A binder to this site on a bacterial M48 family peptidase must reconcile two kinds of chemistry. Aromatic and aliphatic side chains offer surface to bury, but they lie among histidines, arginines and serines whose polar groups need partners or water.

Target sequence: MLRREKPRREFVNGQGFLYLGRSYRLRYVDGNGAAVSPKGRQGLALCLKNGYFELDEARKESARRHFVSWYTQKTEDKLRERIPRYDKRIGVKVEKFRVSSLGHRWASLSRNKVVNFNWRSVMAPIWVFDYILVHEMAHMIEKPHSRRFRQIISRVIPDYEEHVRWLSENGAELDL

Starting 76-residue minibinder: SLLDELQSLVQYAAFGPGGADDDEFTPAEIERILRAALRREGLPPYRRALDDLRRTAERARGSDDPNFRAIARVLR

Predicted structure:
């Protein structure tokens, strides 16, 4: 029995990986199946195609890095898509955002108003992703987690407590 | 109210260790809120919030953040 060890991912063929709350299986392909972006040109080696994550088998030993890059890009894409959904309703303008590991945090707001997101955030269902975003946007108005902060959120997500509970119950699963 | 303070702490903690970039809570305030809430754990809103905080403390295991260490210590 392992003494105190967290199971590590092996990135094996057929293994499930989360995106927007759904699990998609990894499928290794040979080089002729890689209709993905060219390596080293800001393209992604990993793609989600026909219900599978596909990666060239030649890149198997760096699979984790390719997943992190894919999730980072998708988090950036989703932020661009979702911010306009909320910015006028909350009454704020998000000038800049960044995506990084952020350790164990889901998101943060820098003093200079940069919205920072964990690349793991896009693994969650879209309604949870939206809550993480609205949470940080509310901080642009109200810094403490006061009653006013909660009221700002509740105007756009009336059932936000369910979103908080979902993160509490499932957040550990949102990782590689 | 105590429930309001507890809910503020739940929100504060939901974003993981090192998520606090201000002085919203001190470890002493967290201990006070949690010990008072624990005396009321028989009431469902308090139990639910305390359970959320316990799960957050589990996810934040090994944090050097004094506030998260206080949450973990009191709810152990």
């Amino acid at each position: 029995m392992l003494r105190r060890e967290k199971p590590r991912r092996e990135f094996v063929n057929g293994q499930g990986f989360l995106y927007l709350g759904r699990s998609y299986r990894l499928r290794y392909v040979d080089g002729n199946g890689a209709a993905v972006s060219p390596k080293g040109r800001q393209g992604l080696a990993l793609c989600l195609k026909n219900g599978y994550f596909e990666l060239d088998e030649a890149r198997k030993e760096s699979a984790r890095r390719h997943f992190v890059s894919w999730y980072t890009q998708k988090t950036e894409d989703k932020l661009r898509e979702r911010i306009p959904r909320y910015d006028k309703r909350i009454g704020v303008k998000v000038e800049k955002f960044r995506v990084s590991s952020l350790g164990h945090r889901w998101a943060s707001l820098s003093r200079n108003k940069v919205v920072n997101f964990n690349w793991r955030s896009v693994m969650a269902p879209i309604w949870v992703f939206d809550y993480i975003l609205v949470h940080e946007m509310a901080h642009m108005i109200e810094k403490p987690h006061s009653r006013r902060f909660r009221q700002i959120i509740s105007r756009v997500i009336p059932d936000y407590e369910e979103h908080v509970r979902w993160l509490s119950e499932n957040g550990a699963e949102l990782d590689l | 109210s105590l429930l309001d303070e507890l809910q503020s702490l739940v929100q504060y903690a939901a974003f993981g260790p090192g998520g606090a970039d201000d002085d919203e809570f001190t470890p002493a305030e967290i201990e006070r809120i949690l010990r008072a809430a624990l005396r009321r754990e028989g009431l469902p809103p308090y139990r639910r919030a305390l359970d959320d905080l316990r799960r957050t403390a589990e996810r934040a295991r090994g944090s050097d953040d004094p506030n998260f260490r206080a949450i973990a210590r009191v709810l152990r």

All structures and binding effects described here were computed, not measured. Each trial changed the parent, meaning the best binder up to that point.

## Trial 1: R48V

Arg48, in binder helix 3, lay near the like-charged target Arg165. R48V was expected to weaken the complex greatly and was discarded. The variant could not be placed reliably on the target, and the contacts did not explain why removing an apparent repulsion was so costly.

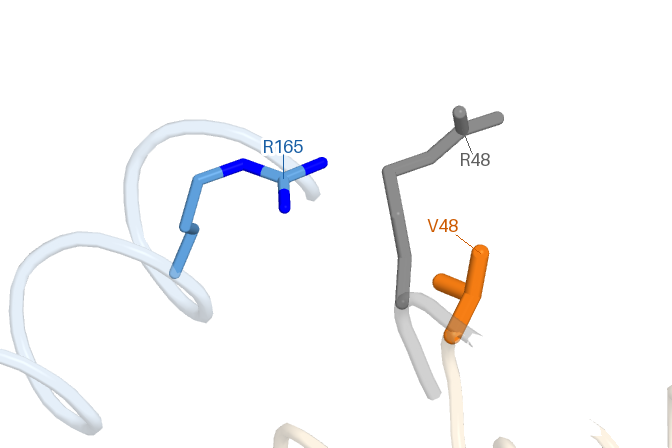
R48V near target Arg165, with the old side chain gray, the new one orange and target residues blue. Each close-up shows one of several predicted models, with close polar atoms joined by dashes; the description keeps to bonds found in a majority of the models.

## Trial 2: Q11L

Gln11, in binder helix 1, hydrogen-bonded to target Tyr131 and His135 and lay against His145, Phe149 and Arg150. Q11L was predicted to improve binding and entered the parent. The binder shifted, and Leu11 kept the packing while trading the hydrogen bonds for contacts with target Tyr160 and Val164. This largely nonpolar pocket probably suited leucine better than an amide, which is costly to remove from water.

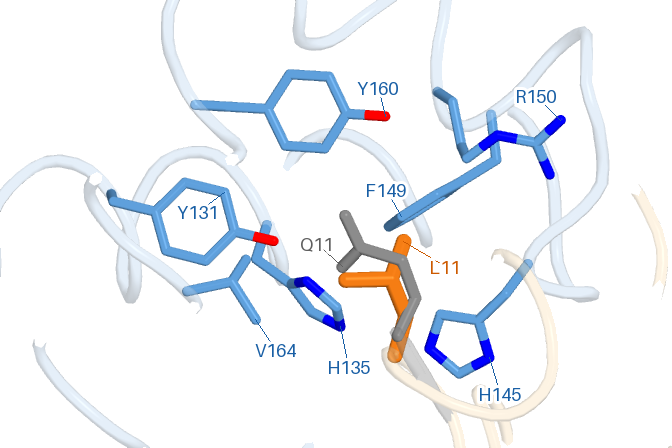
Q11L among target Tyr131, His135, Phe149, Tyr160 and Val164.

## Trial 3: E24L

Binder loop residue Glu24 rested on target Pro144 and His145, hydrogen-bonding to the histidine's backbone and side chain. With E24L, modelled engagement fell far below that of the parent, which was retained. Leucine kept only the proline contact, suggesting that the hydrogen bonds had anchored this loop.

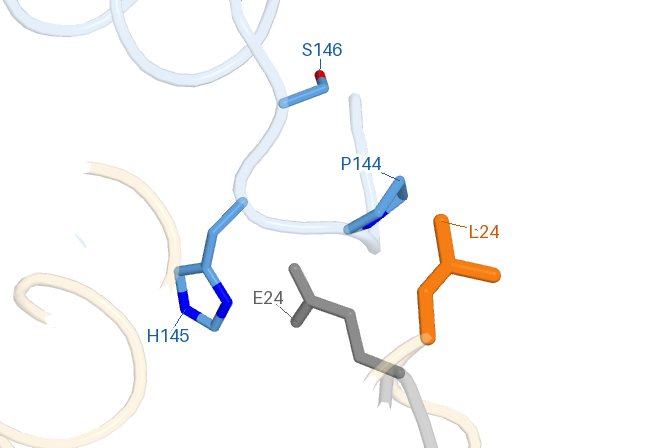
E24L beside target Pro144, His145 and Ser146.

## Trial 4: V10I

Val10, in binder helix 1, grazed target Val164. For predicted binding, V10I was about neutral, and it was not adopted. Isoleucine made the same marginal contact, so its extra carbon probably buried little surface.

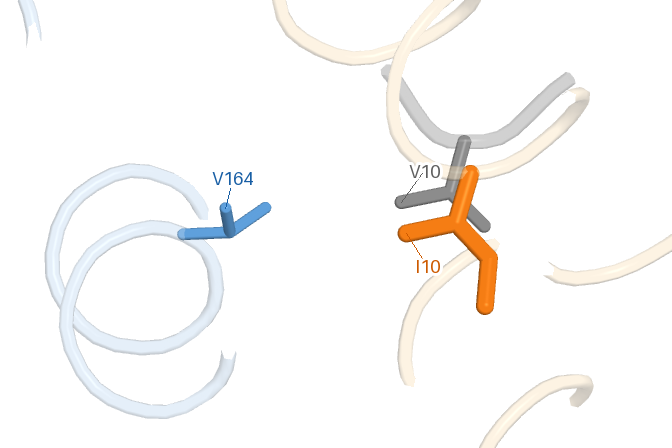
V10I near target Val164.

## Trial 5: L11F, A14N, F15T, A20G

In binder helix 1, Leu11 occupied its pocket, Ala14 brushed target Trp106, and Phe15 contacted target Trp106, Tyr131, Ile132, His135 and Leu167. The binder's loop residue Ala20 met target Arg111. The set amounted to a large downgrade in computed binding and was dropped.

Phe11 reached further target residues, but Asn14 remained peripheral, Gly20 lost contact, and Thr15 retained only target His135. Losing the ring at position 15 was a plausible cause, though not isolated here.

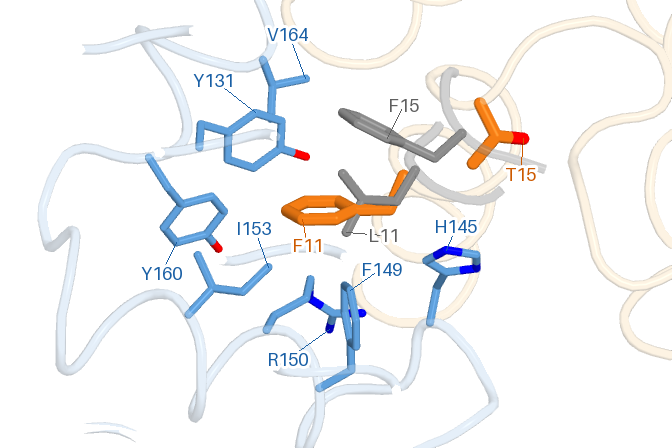
L11F and F15T with target Tyr131, Phe149, Ile153 and Tyr160.

## Trial 6: Q7Y, D52Y, R55H, R59H

Binder Gln7 leaned on target Arg150. In helix 3, Asp52 hydrogen-bonded to target Ser168, Arg55 contacted target Ser168 and Glu169, and Arg59 met target Ala172. Introduced together, the substitutions produced a large predicted loss in binding, and the parent stood.

In a shifted pose, Tyr7 had no stable partner and Tyr52 packed without the hydrogen bond, while His55 and His59 met target Ala172 and His104, respectively. The rings may have fitted this polar face poorly, but none could be blamed individually.

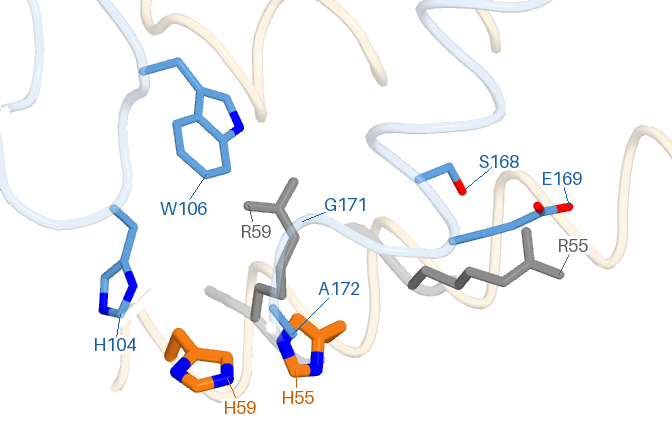
R59H and R55H near target His104, Ser168, Glu169 and Ala172.

## Trial 7: L11P, G16T, E24Q, R48V

These substitutions altered the binder's pocket residue Leu11, Gly16 (near target Arg105 and His145), Glu24 (bonded to target His145) and Arg48 (against target Arg165). They were expected to destabilize the complex severely and were rejected. No dependable bound arrangement emerged. R48V had already been damaging alone, and proline, lacking a backbone hydrogen-bond donor, may also have disrupted helix 1.

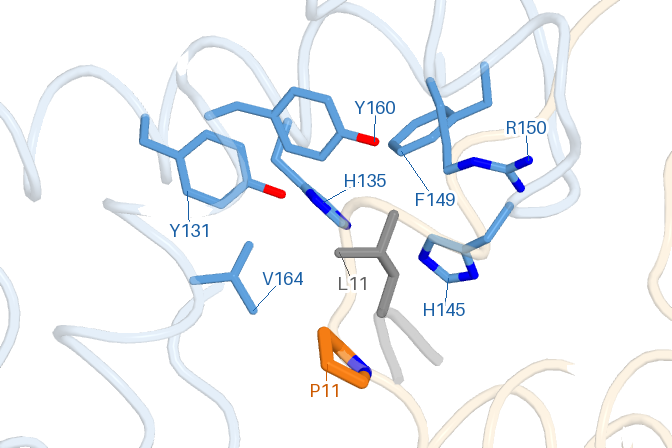
L11P laid onto the parent's pose, with target His145, Phe149 and Tyr160.

## Trial 8: S8A

Ser8, in binder helix 1, hydrogen-bonded to target Arg150 and the backbone of target His145. S8A made little difference to predicted binding, and serine was kept. Alanine lost both bonds but still lay against the histidine. The bonds may have been worth little, or were offset by new packing from binder Leu11 and Arg59.

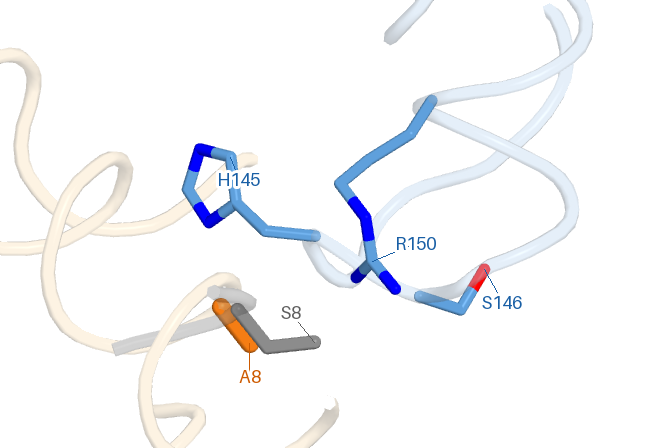
S8A beside target His145, Ser146 and Arg150.

## Trial 9: Y12D, A20T, D21P, D52F

Binder Tyr12 lay against target His145, Ala20 and Asp21 met target Arg111 through packing and a salt bridge, and Asp52 bonded to target Ser168. The substitutions sharply reduced computed engagement and were not kept.

Asp12 hydrogen-bonded to the histidine, but Thr20 and Pro21 left the target, and Phe52 offered only packing, against target Val164 and Ser168. Weaker attachment of the loop probably contributed.

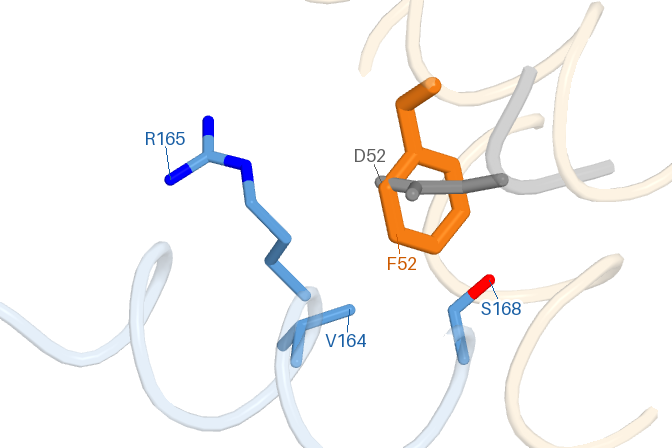
D52F near target Val164, Arg165 and Ser168.

## Trial 10: F15Q

Binder Phe15 nestled among target Trp106, Tyr131, Ile132, His135 and Leu167. For modelled binding, F15Q was highly detrimental, so phenylalanine stayed. The variant had no convincing docked position. Consistent with the earlier threonine variant, this patch appeared to need a large hydrophobic side chain.

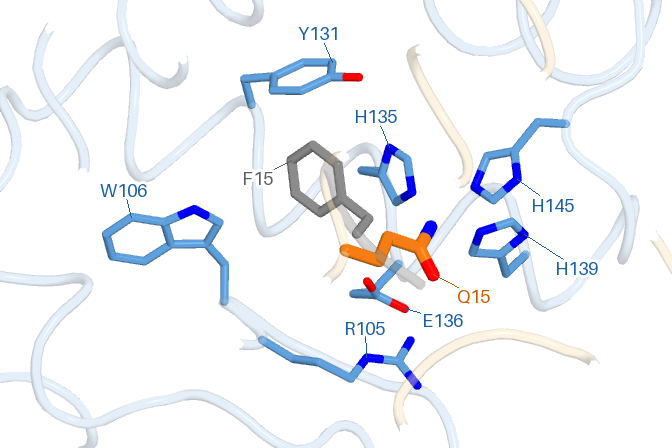
F15Q laid onto the parent's pose, with target Trp106, Tyr131 and His135.

## Trial 11: A14K

Binder Ala14 made only glancing contact with target Trp106. A14K represented a major downgrade in predicted binding and was discarded. Lysine reached target Val164 and hydrogen-bonded to target Ser168, while binder Arg55 lost its contacts with target Ser168 and Glu169. The long, cationic side chain may have competed with that arginine for the same surface.

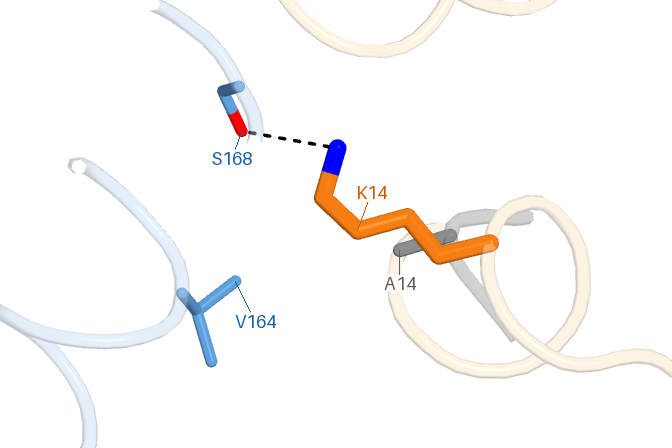
A14K beside target Val164 and Ser168.

## Trial 12: G18E

Binder loop residue Gly18 skimmed target Leu109, His139, Lys143 and His145. Introduced into the parent, G18E produced a predicted gain in binding and was carried forward.

Glu18 hydrogen-bonded through its backbone to target Arg105. Binder Phe15 exchanged its contacts with target Arg105 and Leu167 for a backbone bond to target Trp106 and packing against Ala107 and Glu136. No salt bridge appeared for the glutamate, so the gain may have come from reseating the loop.

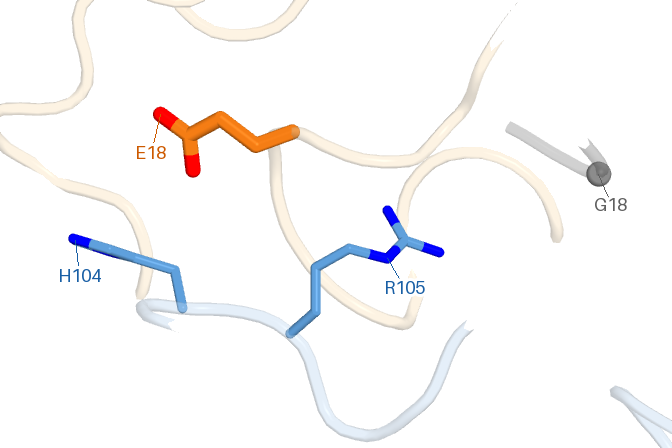
G18E near target His104 and Arg105, with the old binder laid onto the new pose.

## Trial 13: D4F, A14V, G19V, R59S

Asp4, in binder helix 1, formed salt bridges with target Arg147 and Arg150. Binder Ala14 and Gly19 made little contact, whereas Arg59 lay across target Trp106, Gly171 and Ala172. The combination was expected to give a much weaker complex and was set aside.

The pose shifted and both valines gained packing, but Phe4 met the arginines without balancing their charge, and Ser59 scarcely reached target Ala172. The lost salt bridges were one likely cost.

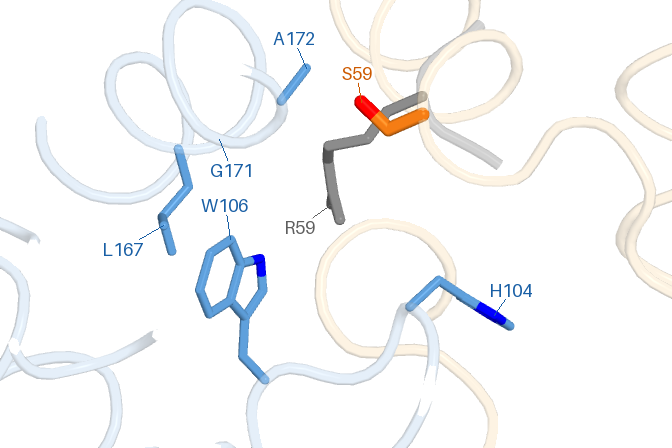
R59S near target Trp106, Gly171 and Ala172.

## Trial 14: A14Q, E18A, G19V, A36E

Binder Ala14 brushed target Trp106 and Val164, Glu18 bonded to target Arg105, and Gly19 grazed that arginine. Ala36, in binder helix 2, had no stable target contact. Together, the substitutions were predicted to improve binding, and the variant became the parent.

Gln14 hydrogen-bonded to the backbone of target Val164. Ala18 paired its backbone with that of target Leu109 and contacted target His139 and Lys143, while Val19 rested on target Arg111 and Lys143. Glu36 remained unengaged. A closer-fitting loop and the glutamine's bond may both have helped, but their effects were not separated.

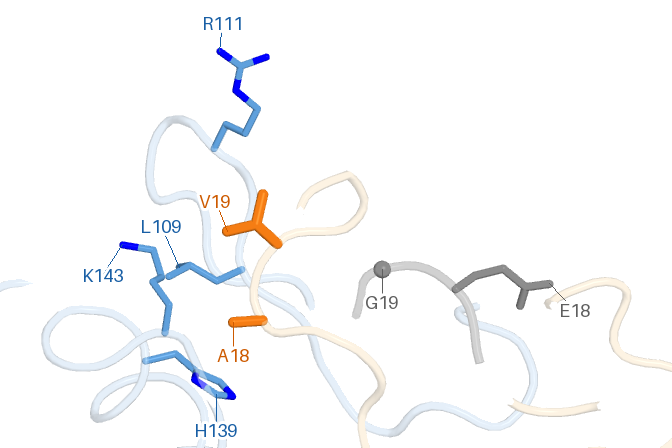
E18A and G19V with target Leu109, Arg111, His139 and Lys143, the old binder laid onto the new pose.

## Trial 15: D4Q, L11W, P17D, D52S

Binder Asp4 paired with target Arg147 and Arg150, Leu11 filled its pocket, Pro17 skimmed target Arg105, and Asp52 bonded to target Ser168. Computed engagement was greatly reduced by the substitutions, leaving the parent in place.

Gln4 lost the salt bridges, Asp17 stayed marginal, and Ser52 kept a hydrogen bond. Trp11 bonded to target Tyr131, but binder Ser8 and Tyr12 no longer packed against target His145. Lost charge pairing and crowding by the indole were both plausible causes.

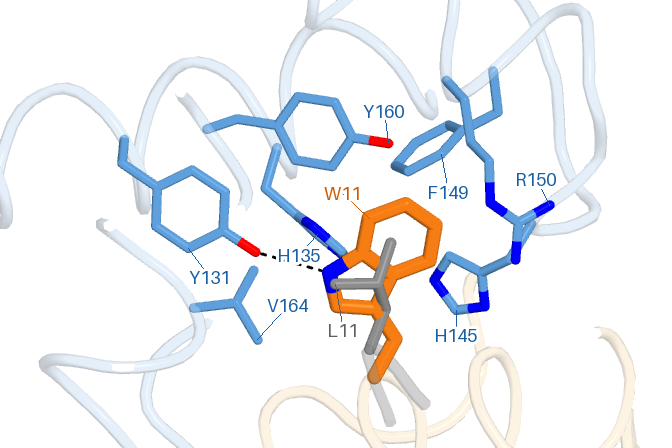
L11W among target Tyr131, His135, His145 and Phe149.

## Trial 16: R59M

Binder Arg59 hydrogen-bonded to the backbone of target His104 and contacted target His104, Trp106, Gly171 and Ala172. For predicted binding, R59M was roughly neutral, and arginine was retained. Methionine kept only the glycine and alanine contacts, suggesting that a long uncharged side chain sufficed.

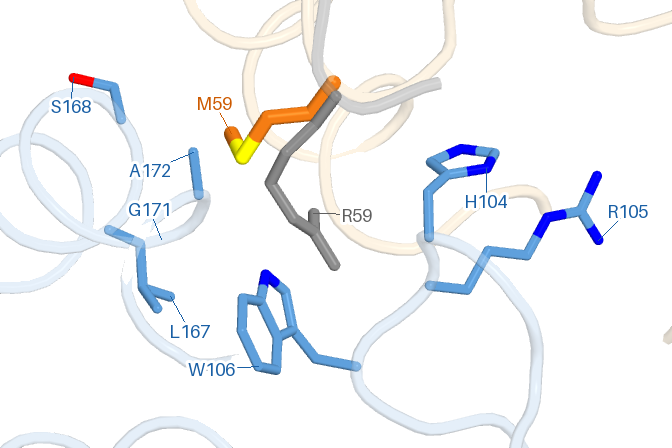
R59M near target His104, Trp106, Gly171 and Ala172.

## Trial 17: V10I, L11F, V19L, R55Q

Binder Val10 grazed target Val164, Leu11 occupied its pocket, Val19 met target Arg111 and Lys143, and Arg55 lay on target Ser168 and Glu169. The set was a steep downgrade in modelled binding and was rejected.

Ile10 remained peripheral, Leu19 kept its partners, Phe11 added target Tyr131 and Tyr160, and Gln55 bonded to the backbone of target Glu169. However, binder Ala18 and Asp52 lost their hydrogen bonds. Extra bulk at position 11 may have strained the fit, although aromatic residues there were never tested alone.

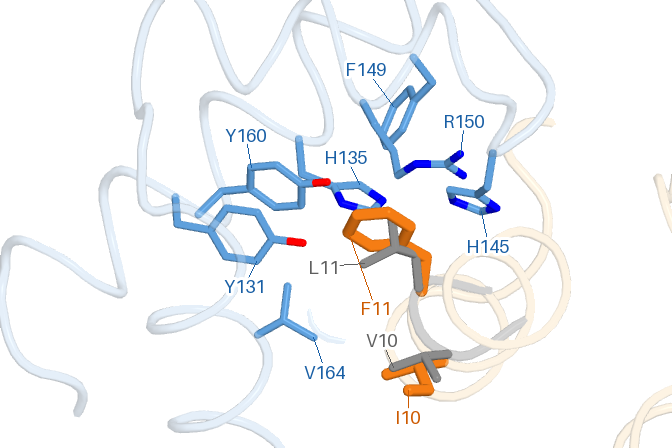
L11F and V10I with target Tyr131, Phe149, Tyr160 and Val164.

## The resulting design and its interface

The best design came from trial 14 and was predicted to bind far better than the start. Relative to the starting sequence, it carried Q11L, A14Q, G18A, G19V and A36E.

Final sequence: SLLDELQSLVLYAQFGPAVADDDEFTPAEIERILREALRREGLPPYRRALDDLRRTAERARGSDDPNFRAIARVLR

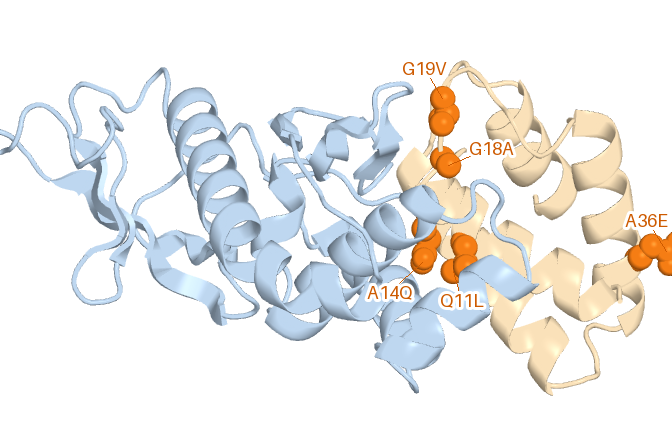
The final complex, with the target pale blue, the binder pale orange and side chains that differ from the start as orange spheres.

The predictions favored a hydrophobic center on binder helix 1: leucine at position 11, against target Phe149 and Val164, and phenylalanine at 15, against target Trp106, Tyr131 and Ile132. Around it, they favored binder Glu24 hydrogen-bonding to target His145 and, for unexplained reasons, binder Arg48. Combined substitutions gave less direct support for aspartate at 4, facing the target's arginines, glutamine at 14, and alanine and valine at loop positions 18 and 19. Binder positions 8, 10 and 59 tolerated alanine, isoleucine and methionine, respectively.

The predictions disfavored a polar residue at 15, lysine at 14, leucine at 24 and valine at 48. Proline or aromatic rings at 11, and rings at 52, appeared only in unfavorable combinations. Added contacts alone were a poor guide, and the favored designs buried the nonpolar patches while preserving the polar anchors at binder positions 4 and 24.